The target was the cyclophilin TM1367-like domain-containing protein.

Target sequence: MKIRIKFPIGSIEGELNDSDTAKAIYESLPIKARANTWGKEIYFGIPVFKDEENAEAIVNLGDIGYWPPGHALCLFFGPTPVSKGNEIRPASPVNIVGKFNVDLNLLEKVTDGMDITIEKA

Starting nanobody, numbered sequentially along the chain: EVQLVESGGGLVQPGRSLTLSCAASGFTVSNASNGWYRQAPGKQRELVAAIVKSYRDYADSVKGRFTISRDNAKNSIYLQMNSLRPEDTALYYCAAIDYGGDPTYYWGQGTQVTVSS

A model of the two together, with the target as the first chain:
């Protein structure tokens, strides 16, 4: 399920997987939110209720995660403040719901409060 | 002011049915995401059912037995619970996410469901 992640400064393509969490997210699109940054992670609240679904404590570059405690979508593009070494570690386990094309030049310019739109591609 | 008020809980025998209701005020249920959660004593709160737009989702433990629905005219969300089992015993909460700007999360006070002989 293809998606577009839009910022005022550019957009990024992504793809949601076939997990139940990913389906719920896709059916809630379009989503408008405001970015929060946490190390090399961008996250924001979304209108989706889900519990853990095969949640991962360590994730990979370019993973899209859903964080149940915050009802948040997470874009991982590098280490977080709680990462050890080169690992990418969320604050607590996240459902992996897809992948996005990592554009570091764009992602490193995203600041707290920046507008985000997620839409079906 | 947003309020979610649950009703319809009670004591029922195994195999029987209940309908939980959640009356919403302060927002329109058709413009929100809604869920039913439950928490048994000593257990973590778990999502039972959710609805966003026309998409409905259920915990594996209740699929085929429970149905979430909404009535836009009554601004209410329902949980039809069929074939109830003792392990369905819990405090059931209605929840909502309002889409207006930043997501805002609302919870009801809960209604007790007890399934026992």
């Amino acid at each position: 399920m293809k998606i577009r992640i839009k910022f005022p400064i550019g957009s990024i393509e992504g793809e949601l997987n076939d997990s139940d969490t990913a389906k719920a997210i896709y059916e809630s699109l379009p989503i408008k939110a405001r970015a929060n940054t946490w190390g090399k992670e961008i996250y924001f609240g979304i209108p989706v209720f889900k519990d853990e679904e095969n949640a991962e404590a360590i994730v990979n570059l370019g993973d899209i995660g859903y964080w149940p405690p915050g009802h948040a979508l997470c874009l991982f593009f590098g280490p977080t403040p709680v990462s050890k070494g080169n690992e990418i570690r969320p604050a607590s386990p996240v459902n992996i719901v897809g992948k996005f094309n990592v554009d570091l030049n764009l992602l490193e310019k995203v600041t707290d409060g920046m507008d985000i739109t997620i839409e079906k591609a | 002011e947003v309020q979610l008020v649950e009703s319809g809980g009670g004591l029922v025998q195994p195999g029987r049915s209940l309908t939980l209701s959640c009356a919403a005020s302060g927002f329109t249920v058709s413009n929100a995401s809604n869920g039913w959660y439950r928490q048994a004593p000593g257990k973590q709160r778990e999502l039972v059912a959710a609805i966003v737009k026309s998409y409905r989702d259920y915990a594996d433990s209740v699929k085929g037995r429970f149905t979430i629905s909404r009535d836009n005219a009554k601004n209410s969300i329902y949980l039809q619970m069929n074939s109830l089992r003792p392990e369905d015993t819990a405090l059931y909460y209605c929840a909502a996410i309002d889409y207006g700007g930043d997501p805002t999360y609302y919870w009801g006070q809960g209604t007790q469901v007890t399934v026992s002989s």

Every structure and binding outcome here was computed, and none was measured.

In the first trial, p.Asn34Ile + p.Pro103Leu was examined for binding, and the prediction was a gain over its parent, the starting nanobody. In the binder's CDR3, Pro103 had rested on target Gly45, whereas leucine lay against target Ile46 and Pro47, a nonpolar patch suited to it. Binder position 34 only grazed target Phe49 before and after, and binder Lys53 gained contact with target Ser28. Neither edit could be credited alone, and both were carried forward.

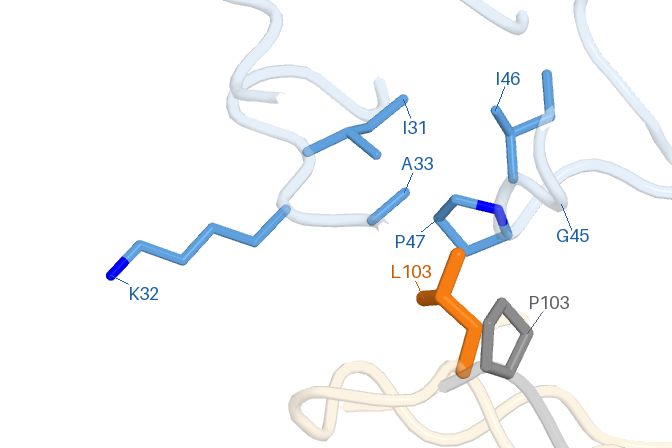
The p.Pro103Leu edit beside target Gly45, Ile46 and Pro47, with the old side chain gray, the new one orange and target residues blue. The close-ups each come from a single predicted structure, whose polar contacts are dashed; a bond that most other predictions lack is treated as absent in the text.

If tested, p.Ala96Ser was expected to come out far behind the parent. Binder Ala96 had made only glancing contact with target Phe49, yet with serine no reliable complex could be modelled. So light a contact did not explain the loss; the alanine perhaps mattered for the shape at the base of CDR3. It was retained.

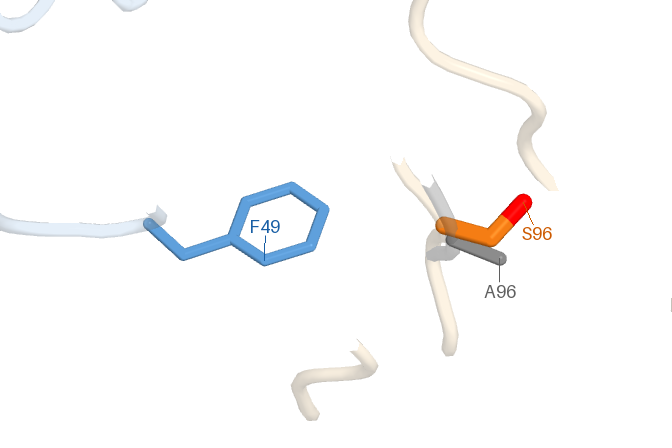
The p.Ala96Ser edit laid onto the parent's pose, with target Phe49.

The edit p.Ile34His pushed predicted binding upward. Like isoleucine, histidine at this CDR1 position only brushed target Phe49, and the differences lay elsewhere. Binder Tyr37 gained a hydrogen bond to target His71, and binder Ile97 traded contact with target Val48 for His71. Binder Tyr105 lost a hydrogen bond to the backbone of target Ile46. Histidine thus seemed to act indirectly, by changing how its neighbours sat, and it joined the parent.

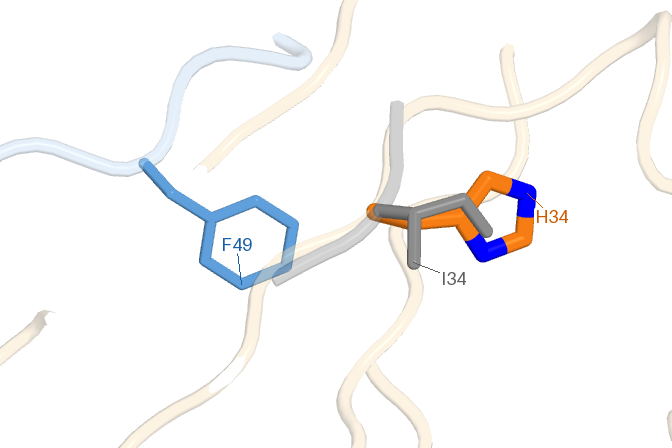
The p.Ile34His edit beside target Phe49.

When introduced into this binder, p.Ala96Ile severely impaired predicted binding. The small methyl group at the fringe of target Phe49 became a bulky, branched side chain, and no dependable binding mode emerged. Isoleucine is nonpolar, so polarity could not account for both this result and that of serine. The edit was dropped.

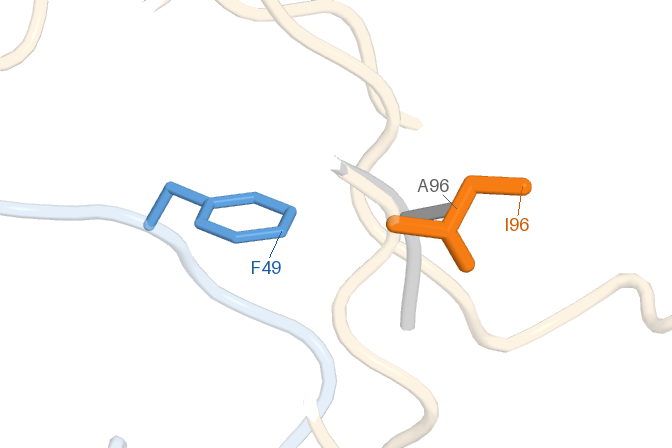
The p.Ala96Ile edit laid onto the parent's pose, with target Phe49.

For p.Ala96Leu, the computed strength of binding shrank sharply. Leucine branches farther from the backbone than isoleucine, but the binder again could not be placed with confidence. All three replacements were larger than alanine, suggesting that binder position 96 had little room to spare. The parent stood.

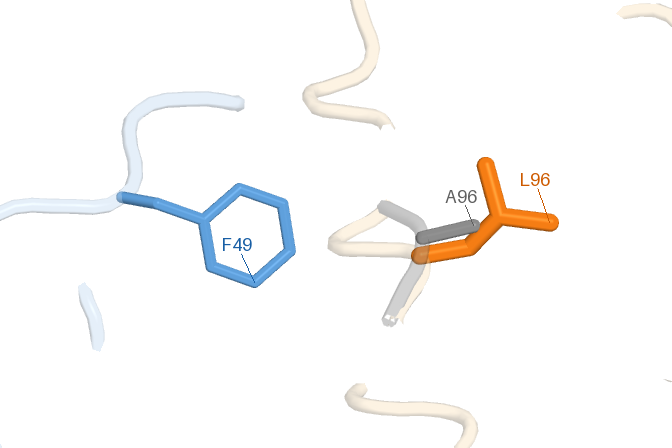
The p.Ala96Leu edit laid onto the parent's pose, with target Phe49.

Binding was next examined for p.Ala50Arg + p.Leu103Asn, and the prediction was a large loss relative to the parent. Binder Ala50, in CDR2, had just reached target Phe49, while binder Leu103 had covered target Gly45, Ile46 and Pro47. The variant gave no trustworthy complex. A long, charged side chain near the aromatic ring or a polar amide on the nonpolar patch could each have been responsible. Neither edit was kept.

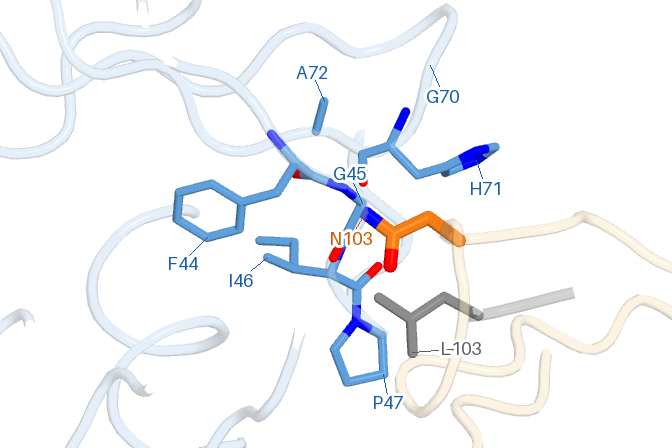
The p.Leu103Asn edit laid onto the parent's pose, near target Gly45, Ile46 and Pro47.

Put to a test, p.Tyr105Leu was expected to finish far ahead of the parent. Binder Tyr105, in CDR3, had leaned on target His71 and hydrogen-bonded to the backbone of target Gly70. Leucine instead met target Phe49. Binder Ile97 added contact with target Ile46, binder Tyr99 gained a hydrogen bond to the backbone of target Ser28, and binder Leu103 exchanged target Gly45 for target Ala33. Nonpolar cover for Phe49, together with this resettling of the loop, apparently outweighed the tyrosine's contacts. The variant became the parent.

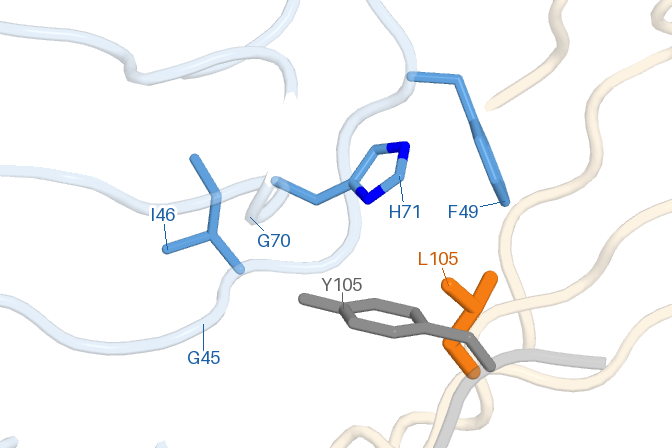
The p.Tyr105Leu edit among target Phe49, Gly70 and His71.

The edit p.Tyr55Lys drove modelled binding steeply downward. Binder Tyr55, in CDR2, had lain along a target helix, across Lys23, Ala24 and Glu27. Lysine touched only Glu27 and formed no salt bridge despite the opposite charges. Among other shifts, binder Lys53 gained a hydrogen bond to the backbone of target Ser28 while binder Tyr99 lost its own. A broad ring probably covered this helix better than a thin, flexible chain, and tyrosine stayed.

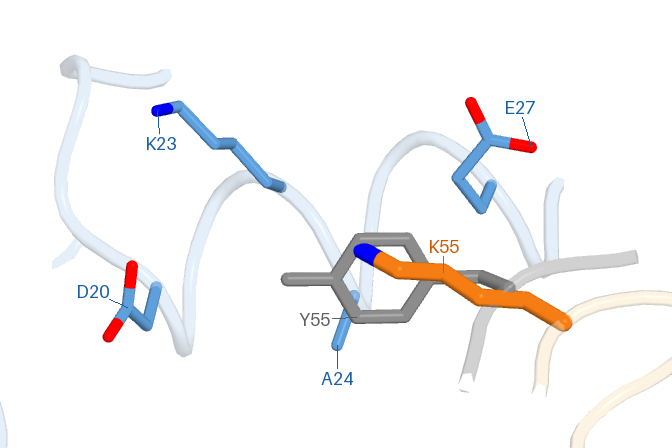
The p.Tyr55Lys edit beside target Asp20, Lys23, Ala24 and Glu27.

Introduced together, p.Val52Ile + p.Leu105Tyr greatly impaired predicted binding. Isoleucine at binder position 52 kept valine's contact with target Ser28 and added target Val48. The restored binder Tyr105 left target Phe49 to pack against and hydrogen-bond with target His71, and the CDR3 contacts that had arrived with leucine disappeared. Given the earlier single edit at 105, the reversal was the likely cause, leaving the effect of Ile52 unresolved. The pair was discarded.

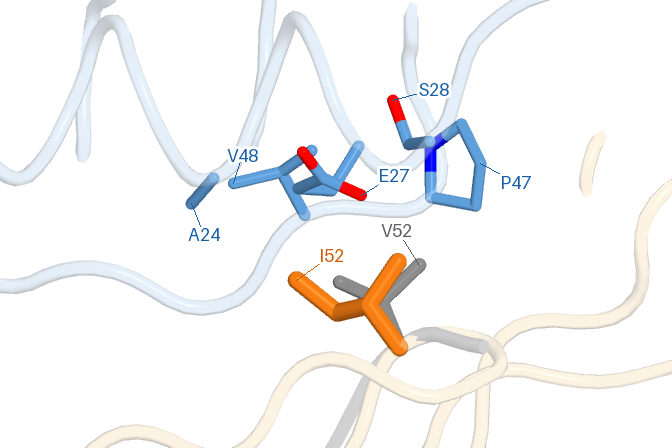
The p.Val52Ile edit near target Ser28, Pro47 and Val48.

For p.Ser33Ile + p.Leu103Met, the predicted strength of binding fell a long way. Binder Ser33, in CDR1, had hydrogen-bonded to the backbone of target Pro47 while fitting against Pro47 and Phe49, and binder Leu103 had touched target Ala33 and Pro47. No convincing pose was found for the variant. Isoleucine lacks the hydroxyl and needs more room, which offered a plausible reason, although methionine's share could not be separated. The parent was unchanged.

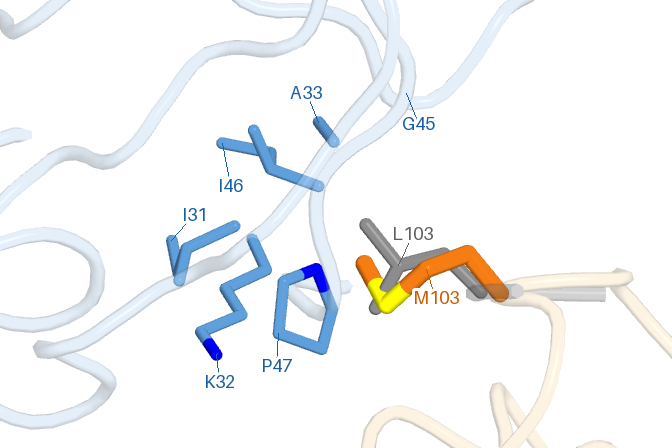
The p.Leu103Met edit laid onto the parent's pose, near target Ala33, Ile46 and Pro47.

When binding was examined for p.Ile97Leu, the computed result was a loss relative to the parent. Binder Ile97, in CDR3, had spanned target Ile46, Pro47, Phe49 and His71, and leucine kept all but Ile46. Binder Leu103 picked up that residue but left target Ala33. The hydrogen bonds from binder Tyr37 to target His71 and from binder Tyr99 to target Ser28 were also lost. Since the two isomers are similarly hydrophobic, the position of the branch seemed to matter. Isoleucine was retained.

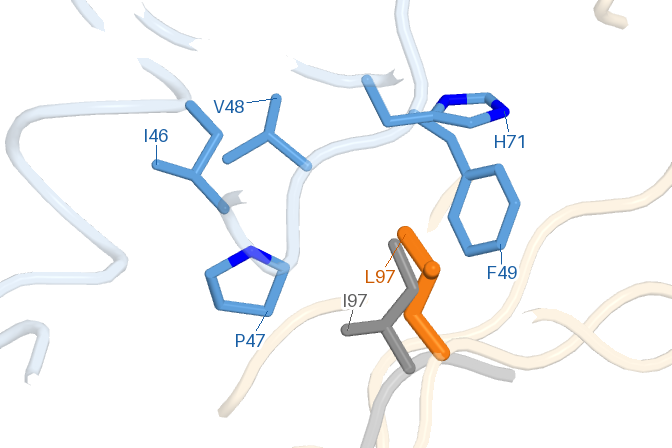
The p.Ile97Leu edit among target Ile46, Pro47, Phe49 and His71.

If tested, p.Gly35Glu was expected to trail the parent badly. Binder Gly35, in CDR1, had scarcely touched target Phe49, and glutamate left the binder without a reliable placement. The absence of a side chain may have left space for the target's ring, where a carboxylate would have brought both bulk and a charge costly to bury. Glycine stayed.

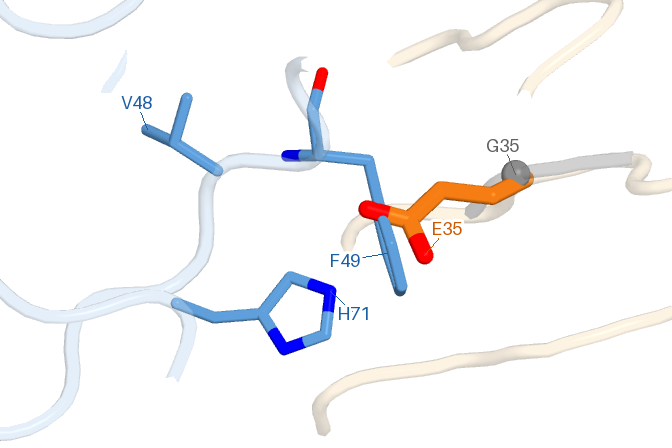
The p.Gly35Glu edit laid onto the parent's pose, near target Val48, Phe49 and His71.

The pair p.Val52Phe + p.Leu103Asn pushed predicted binding far downward. Binder Phe52 kept contact with target Ser28 and also reached target Pro47. Binder Asn103 replaced leucine's packing against target Ala33 and Pro47 with a hydrogen bond to the backbone of target Gly45. Among other changes, binder Lys53 lost its hydrogen bond to target Leu29 and binder Tyr55 lost target Lys23. The larger ring may have displaced CDR2, but neither edit was isolated, and neither was kept.

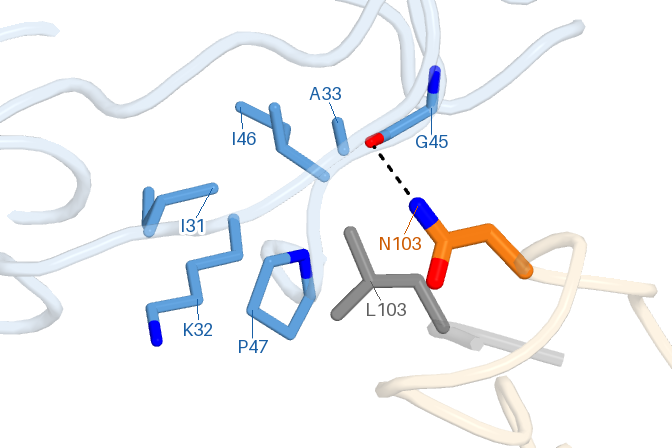
The p.Leu103Asn edit beside target Ala33, Gly45 and Pro47.

When introduced into the binder, p.Ser33Trp + p.Tyr99Thr strongly impaired modelled binding. Binder Ser33 and Tyr99 had both touched target Pro47 and had hydrogen-bonded to the target backbone at Pro47 and Ser28, respectively. The variant docked differently, with binder Trp33 against target Trp38, Trp67 and Ala91, and binder Thr99 against target Trp67, Pro69 and Gly70. These new contacts probably reflected a loss of fit at the original site. The parent stood.

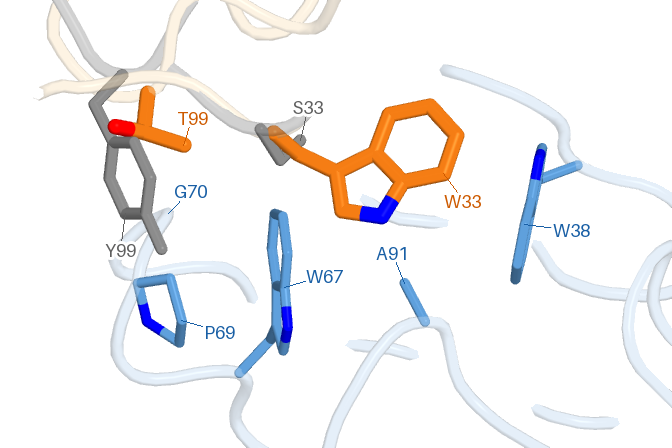
The p.Ser33Trp + p.Tyr99Thr edits with the parent laid onto the new pose, near target Trp38, Trp67, Pro69, Gly70 and Ala91.

For p.Lys53Arg + p.Leu103Gln, the predicted strength of binding persisted at about the parent's level. Binder Lys53, in CDR2, had hydrogen-bonded to the backbone of target Leu29, and arginine extended this to target Ser28 and Pro30. Binder Gln103 left target Ala33 and Pro47 for Gly45 and Ile46 and bonded to the backbone of target Lys32, while binder Ile97 lost target Ile46. The extra hydrogen bonds brought no net benefit, perhaps because polar groups must shed water to form them. The edits might have been neutral or have offset each other, and they were not carried forward.

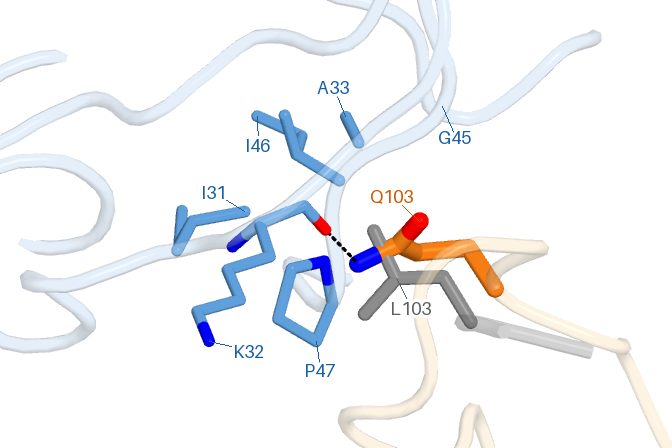
The p.Leu103Gln edit beside target Lys32, Ala33, Gly45, Ile46 and Pro47.

Binding was then examined for p.Ile97Tyr + p.Tyr99Phe, and the prediction was a heavy loss against the parent. Binder Tyr97 gave up target His71 and reached target Gly45, hydrogen-bonding to its backbone. Binder Phe99 stayed on target Pro47 but had no hydroxyl to bond with target Ser28. Binder Leu103 also lost target Pro47, and binder Tyr55 lost target Lys23. Crowding at 97, the missing hydroxyl at 99 or both could have explained the result. The pair was dropped.

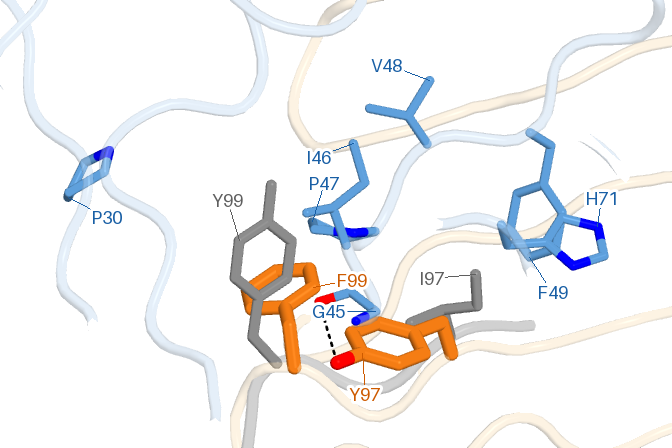
The p.Ile97Tyr + p.Tyr99Phe edits among target Gly45, Ile46, Pro47, Phe49 and His71.

In a test, p.Ser33Arg + p.Gly35Ala was expected to fall far behind the parent. Binder Ser33 had fitted against target Pro47 and Phe49, with binder Gly35 at the edge of the same phenylalanine, and enlarging both left no credible complex. Crowding and the loss of serine's hydrogen bond were reasonable suspects, but whether alanine alone would have been tolerated remained unknown. Neither edit was kept.

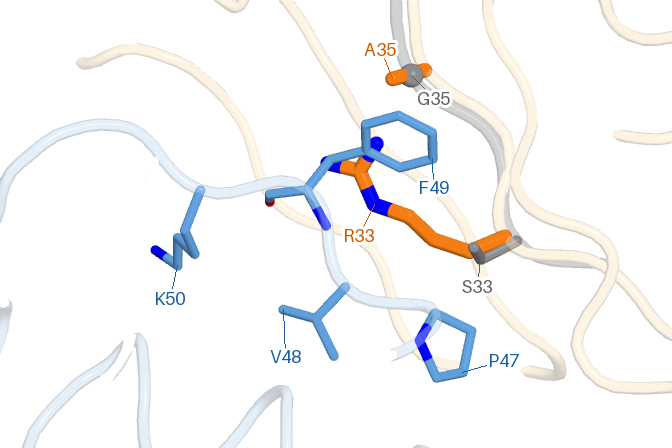
The p.Ser33Arg + p.Gly35Ala edits laid onto the parent's pose, near target Pro47, Val48 and Phe49.

The best design overall differed from the starting nanobody by p.Asn34His + p.Pro103Leu + p.Tyr105Leu. It ranked far above the start in predicted binding, and its interface was modelled with confidence.

Final sequence: EVQLVESGGGLVQPGRSLTLSCAASGFTVSNASHGWYRQAPGKQRELVAAIVKSYRDYADSVKGRFTISRDNAKNSIYLQMNSLRPEDTALYYCAAIDYGGDLTLYWGQGTQVTVSS

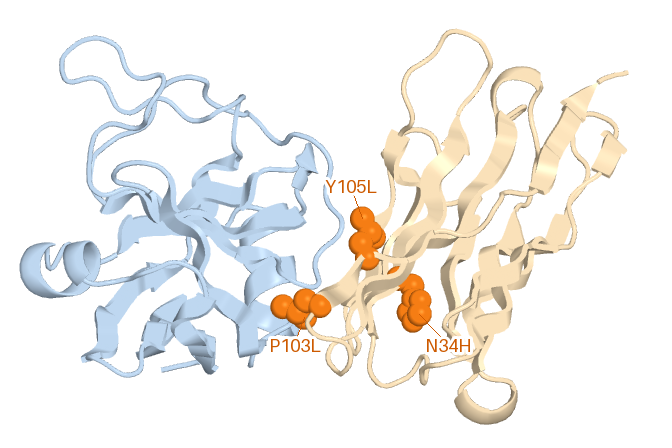
The whole final complex, with the target pale blue, the binder pale orange and the side chains that differ from the start as orange spheres.

The predictions favored a binder that enclosed the target loop from Ile46 to Phe49 in closely fitting, mostly nonpolar side chains. Binder Tyr37, Leu47, Ala95, Ile97 and Leu105 surrounded target Phe49, while binder Ser33, Ile97, Tyr99 and Leu103 met target Pro47. Single edits in the binder supported leucine over tyrosine at 105, isoleucine over leucine at 97 and, apparently indirectly, histidine over isoleucine at 34. The case for leucine at 103 was less certain, since that position never changed alone.

Around this core, they favored tyrosine over lysine at binder position 55, against the target helix. The preferred model also held hydrogen bonds from binder Ser33, Leu47, Lys53 and Tyr99 to the target backbone, another from binder Tyr37 to target His71, and a salt bridge between binder Asp57 and target Lys50.

The predictions argued against enlarging the binder's small residues near target Phe49. The evidence was direct for Ala96 and for glutamate in place of Gly35, and came only from paired edits for Ser33 and Ala50. Added hydrogen bonds were no assurance of a gain, and a snug fit around target Pro47 and Phe49 appeared to be the better guide to predicted binding.